How can a small helical protein cover a greasy patch while satisfying the charges around it? That is the problem posed by a potassium channel regulatory protein-like target from cartilaginous fishes (Chondrichthyes), where strands and helices form a nonpolar surface bordered by arginine, lysine and glutamate.

The target sequence, possibly one domain of the protein: MAEQEQYVLPLKLNVGGRIFETFPDTLERVPSSKLSRLLTGSVPSIQQIGSREYFIDRDGSLFGYILEFLRTSELLLPSDFCDYNLLVKEVEFYELDSVLYVLEKLQKKSMAEILEMRCIRKETTAFFRIFGSSLETVDELSSRISIYMERKMGPWASVQNMSPTPPRNLSFHDLIFQCGANPDENGGHVNV

The starting binder, 64 residues long: SLEEELEELFKEIQKVFRELVKIVLEKNRKGKDDELEKQIDEKLEKFADTVEKILIVAEAEAQQ

Modelled complex:
Amino acid sequence: MAEQEQYVLPLKLNVGGRIFETFPDTLERVPSSKLSRLLTGSVPSIQQIGSREYFIDRDGSLFGYILEFLRTSELLLPSDFCDYNLLVKEVEFYELDSVLYVLEKLQKKSMAEILEMRCIRKETTAFFRIFGSSLETVDELSSRISIYMERKMGPWASVQNMSPTPPRNLSFHDLIFQCGANPDENGGHVNV
Amino acid sequence: SLEEELEELFKEIQKVFRELVKIVLEKNRKGKDDELEKQIDEKLEKFADTVEKILIVAEAEAQQ
């Protein structure tokens, strides 16, 4: 019987002209993927061009993120990453459903969330308006502020949550705080 | 002056609001977290304290 020397050789993946090298075990991390099936047979959309070399007619500039996910089980994107729609298409091509779920969550979390407040004063009344790109966040924050203001200031403040048709691309609520007067009393004075 | 005091208080409430926003957005990213909820409650209390000061000083200025 011939002796066999057992060792693991890397694969070369040419993705749109960009070269990646990795071990077969990395590609098997998601067994349902096209990349995993490459190891057990031919995949029509991926051409073998050498004994351990494959050509993939896709965007090589995004493939590094996919490969690193297969290595680490984490989708690590730069904080300024903006090619989510393009990366979704690559993830779909490779049939990586678990990455697609993670990517959709990251896209939602990475959207710039605007949450601002404007303050004005007119005589003894202070007005605060809260604007935000997420209605749920603005509603939650406004409700919590209203609860604290009512506990803290009761007769000295009124808080209104006004939700008119928001400006384009923004949800907003108006929180109106004012120096309150107690209901009319004998004497008619307002204490602050 | 009372006008200067009001201006500083409006700056302070903007700062408190921005700090509150940072914690709220972190909670939205992480999900439920008892420490973040405690920090939100603390910032809300500070926000309410600052509004009270604004209203007191605004009333005092109107009396001038």

Every structure described here, and every gain, loss or lack of change, is computed rather than measured.

The binder lays two helices across the site. Helix 1 sets F10, I13 and F17 against target strand residues including M117, C119 and F128. Helix 2 brings L44, F47 and V51 to a patch that includes target I145, Y148 and M149. Each design is made from the best so far, called the template, and compared with it.

What happens with E to Q at position 37, in helix 2?

Result: Predicted affinity is about the same, and the template stays. Binder E37 forms a salt bridge with target R144, whereas the neutral amide only grazes it. Binder D41 also pairs with R144, which may make the charge at 37 dispensable.

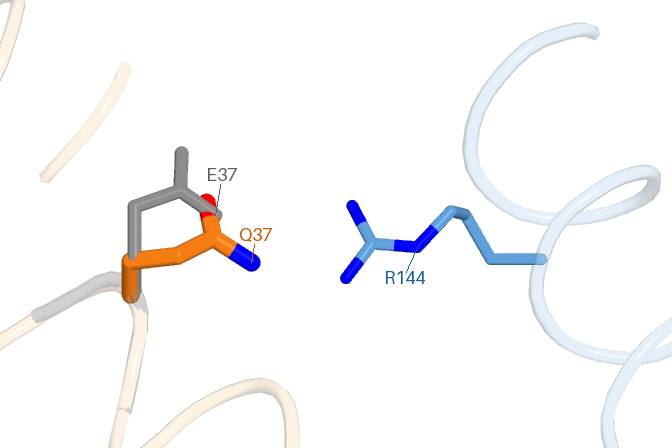
E to Q at position 37 near target R144, with the old binder overlaid on the new pose, the old side chain gray, the new one orange and target residues blue. Only one of the repeated predictions is pictured each time, with dashes for its possible hydrogen bonds; the text counts only contacts that most of the models share.

What about V to Q at position 24 with N to Y at position 28, both in helix 1?

Result: Computed binding goes down, and neither is kept. V24 only brushes target T137 and L141, while Q24 hydrogen-bonds to target E140. However, the bulky Y28 loses the hydrogen bond from N28 to target T137, and binder D41 loses its hold on target Y148. These losses may outweigh the new bond, though the blame cannot be divided.

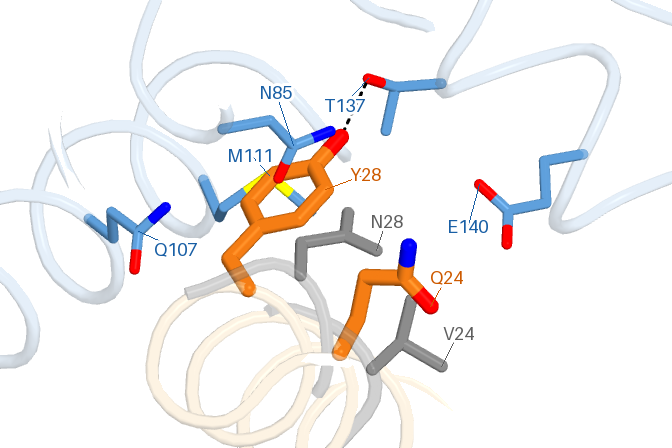
V to Q at position 24 and N to Y at position 28, with the old binder overlaid on the new pose, near target M111, T137 and E140.

Suppose we combine N to I at position 28 with F to K at position 47, in helix 2?

Result: The design is strongly disfavored by the calculation and is dropped. In the template, N28 bonds to target T137 and F47 rests against target M117 and I145. The variant cannot be placed reliably, so its contacts are unknown. Putting a charge on that nonpolar patch is a plausible cost, but it is not tested alone.

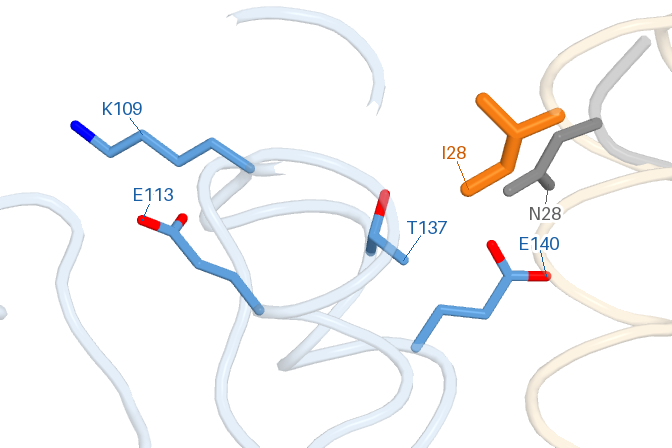
N to I at position 28, with target K109, E113, T137 and E140.

What does K to A at position 11, in helix 1, do?

Result: Computed binding is essentially unchanged, so K11 stays. Neither side chain makes lasting contact with the target, which probably explains why removing the charge matters so little.

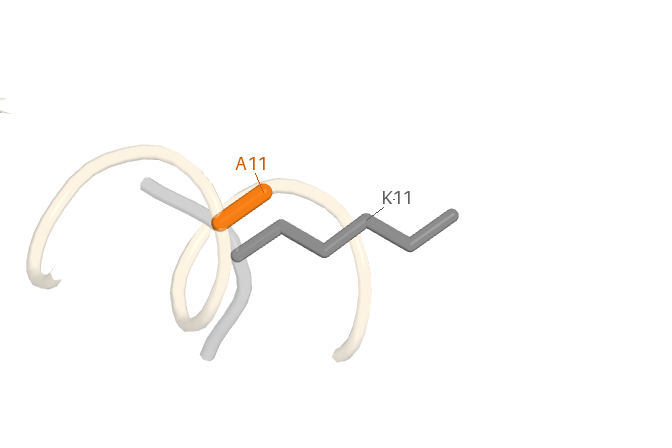
K to A at position 11, with no target residue near enough to draw.

And its neighbor, with F to Y at position 10?

Result: Predicted affinity increases, and this design becomes the template. F10 lies against target C119, R121 and F128. Y10 keeps C119 and R121, while binder Q14 gains contact with C119 and binder L55 loses target C179. A ring with a polar tip may suit this boundary between nonpolar and charged surface, but no new hydrogen bond appears to explain the gain.

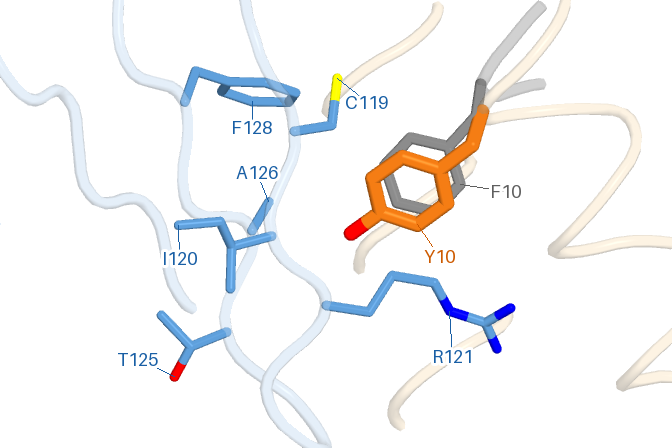
F to Y at position 10, among target C119, R121, A126 and F128.

What follows from L to E at position 6, in helix 1, with I to V at position 54, in helix 2?

Result: The design is predicted to bind worse, and the template stands. E6 preserves the leucine's contact with target R121 and adds a salt bridge, but binder Y10 no longer leans on that arginine. The smaller V54 gives up a light touch on target A126 and F128. An exposed ion pair may not repay the lost packing, though either substitution could be responsible.

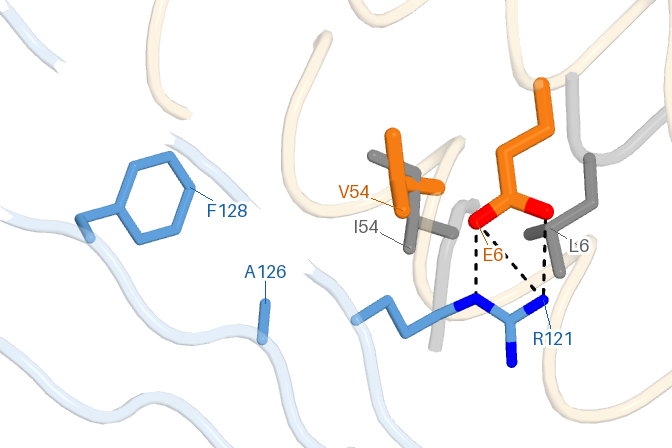
L to E at position 6 and I to V at position 54, with target R121, A126 and F128.

How does A to L at position 58, late in helix 2, fare?

Result: Predicted affinity holds about level, and A58 remains. Alanine scarcely reaches target E123 and T124, whereas leucine settles against T124, T125 and A126. Meanwhile, binder D41 loses its salt bridge to target R144, so changes elsewhere may offset the added packing.

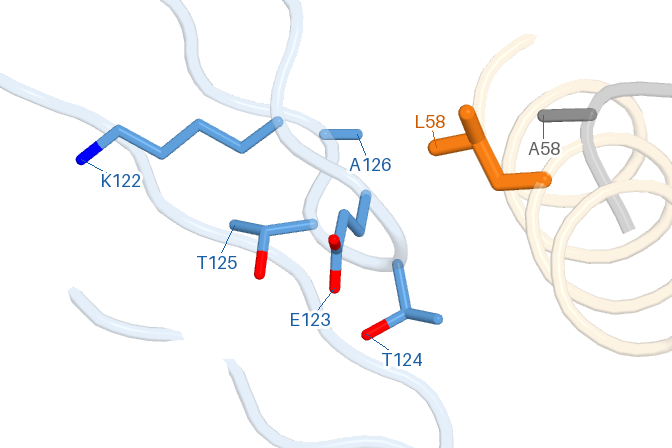
A to L at position 58, beside target E123, T124, T125 and A126.

What if K to R at position 27, in helix 1, accompanies E to Y at position 59, in helix 2?

Result: The pair is favored by the calculation, and both join Y10 in the template. R27, like the lysine, pairs with target E140 while sitting near the like charge of R144. E59 only skims target T124, but Y59 rests its ring on target C179. That new packing is a reasonable explanation, although neither substitution is tested separately.

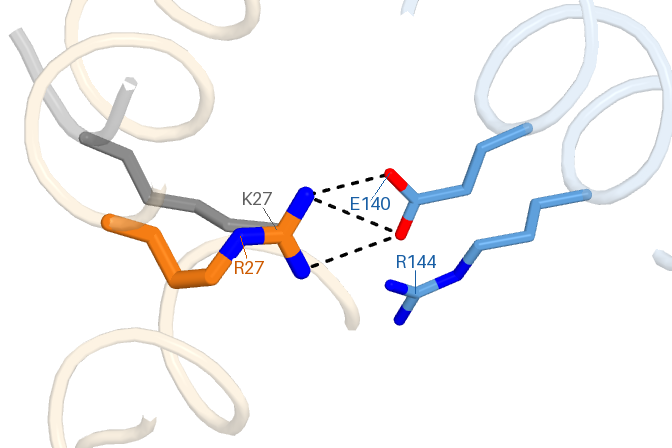
K to R at position 27, with target E140 and R144.

What comes of R to I at position 29, in helix 1, with L to D at position 44, in helix 2?

Result: Computed binding goes down sharply, and both are discarded. Position 29 has only glancing contact either way. L44 nestles against target R144, I145 and Y148, while D44 gains a salt bridge to R144 and keeps Y148 but loses I145. Stripping water from a carboxylate is expensive, making position 44 the likelier, though unproven, cause.

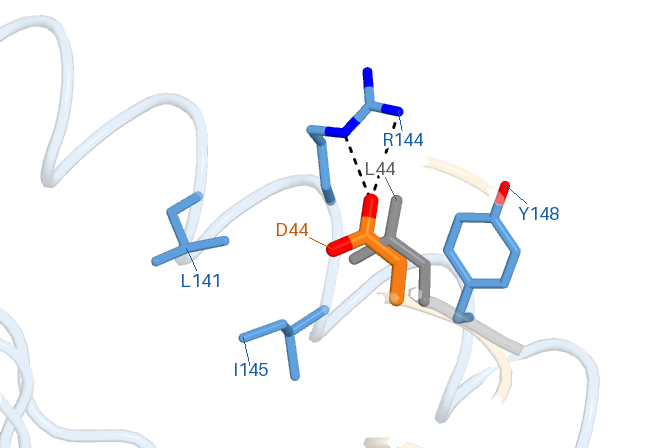
L to D at position 44, among target L141, R144, I145 and Y148.

How does the site respond to L to Q at position 55, in helix 2?

Result: Predicted affinity decreases, so L55 is retained. In the current template, leucine touches target M153, W156 and F177. Glutamine keeps M153 and W156 but loses F177, suggesting that a polar amide is a poorer match for this hydrophobic cluster.

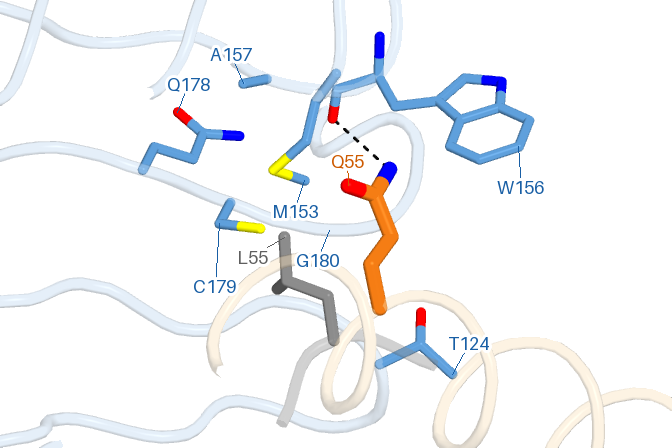
L to Q at position 55, near target M153, W156, Q178 and C179.

What would you expect from I to Y at position 13, in helix 1?

Result: The design is predicted to bind far worse, and I13 stays. Tyrosine keeps the isoleucine's contacts with target M117 and F128, and adds packing and a backbone hydrogen bond at C119. However, binder Q14 loses its hydrogen bond to the target M117 backbone, and binder Y10 loses target F128. The larger ring may push its neighbors out of place.

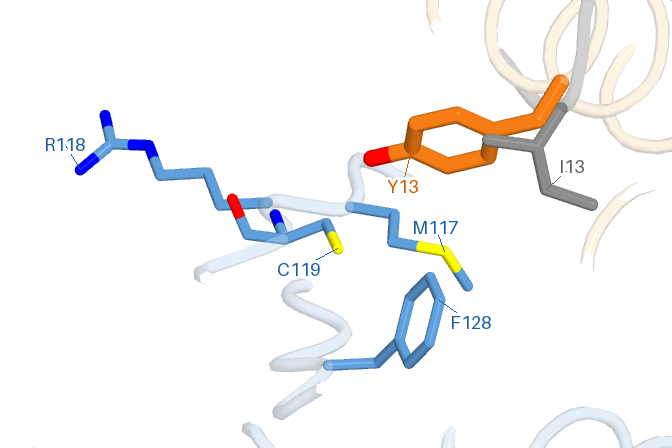
I to Y at position 13, with target M117, R118, C119 and F128.

What about Y to E at position 10 together with L to Y at position 55?

Result: Predicted affinity decreases greatly, and neither is carried forward. E10 trades the ring's packing on target C119, R121 and F128 for a salt bridge to R121. Y55 keeps target M153 and reaches C179, but loses W156 and F177. Both positions surrender nonpolar contacts, and either or both could account for the drop.

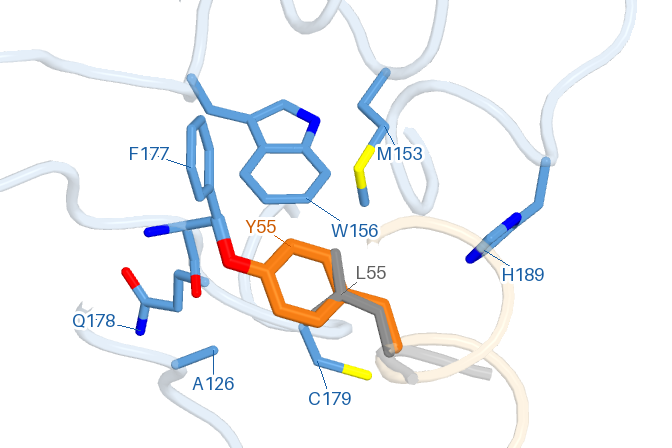
L to Y at position 55, among target M153, W156, F177 and C179.

What is the effect of R to Y at position 27?

Result: Computed binding barely moves, and R27 remains. Tyrosine loses the salt bridge to target E140, but it also removes a positive charge near target R144, which it only brushes. The lost attraction and the relieved repulsion may roughly cancel.

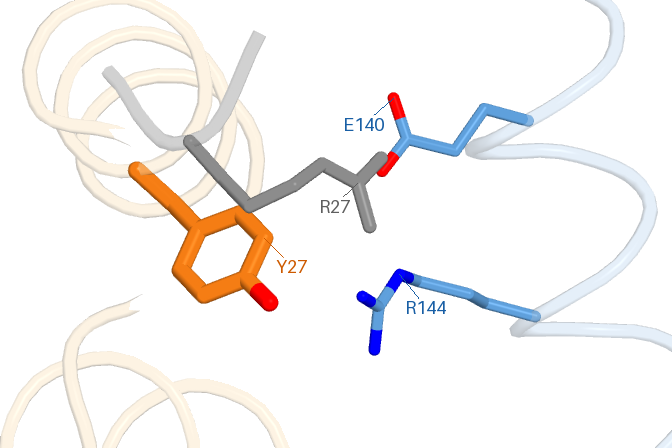
R to Y at position 27, with target E140 and R144.

How does L to I at position 55 compare?

Result: It is disfavored by the calculation, and leucine stays. Isoleucine holds target M153 and F177 but loses W156, as does binder E52. Since both isomers are hydrophobic, shape seems to matter here as well as polarity.

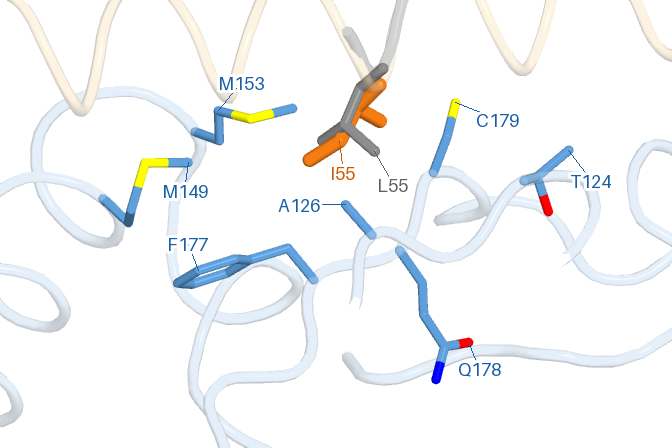
L to I at position 55, near target M149, M153, F177 and C179.

What happens with L to K at position 6 and N to D at position 28?

Result: Computed binding goes down, leaving the template as it is. K6 abandons the leucine's contact with target R121 and only grazes K122, while binder E3 loses its salt bridge to R121. D28 preserves the hydrogen bond to target T137. Repulsion between lysine and the basic target residues is plausible, but the new charge at 28 could also contribute.

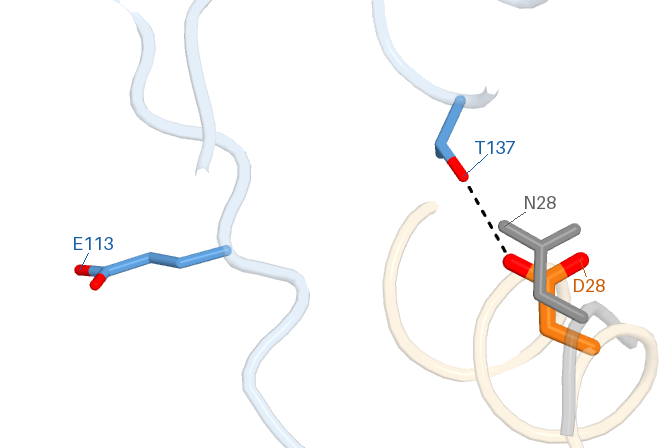
N to D at position 28, with target E113 and T137.

The best design overall carries F to Y at position 10, K to R at position 27 and E to Y at position 59. It is predicted to bind far better than the start, with a confidently modelled interface.

Its sequence: SLEEELEELYKEIQKVFRELVKIVLERNRKGKDDELEKQIDEKLEKFADTVEKILIVAYAEAQQ

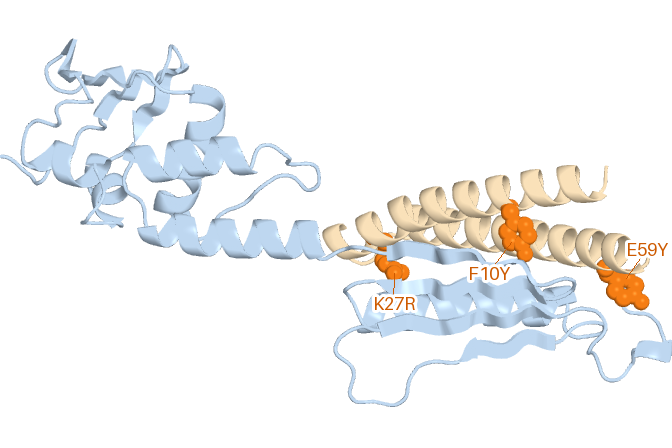
The final complex, with the target pale blue, the binder pale orange and the side chains that differ from the start as orange spheres.

What, then, does this target want? The predictions favor a closely fitted nonpolar core, with tyrosine at binder position 10, isoleucine rather than tyrosine at 13, and leucine at 55 against target M153, W156 and F177. They also point to hydrophobic residues at 44 and 47, though that evidence comes from paired substitutions. Binder F17, V51 and the backbone-binding Q14 support the modelled interface but are never varied.

At the rim, binder R27 and Y59 are favored together, and acidic side chains face target R121, R144 and K152, although the salt bridge from binder position 27 or 37 can go with little predicted effect. The calculations argue against putting charge or excess bulk into the core, and against trading good packing for a new salt bridge.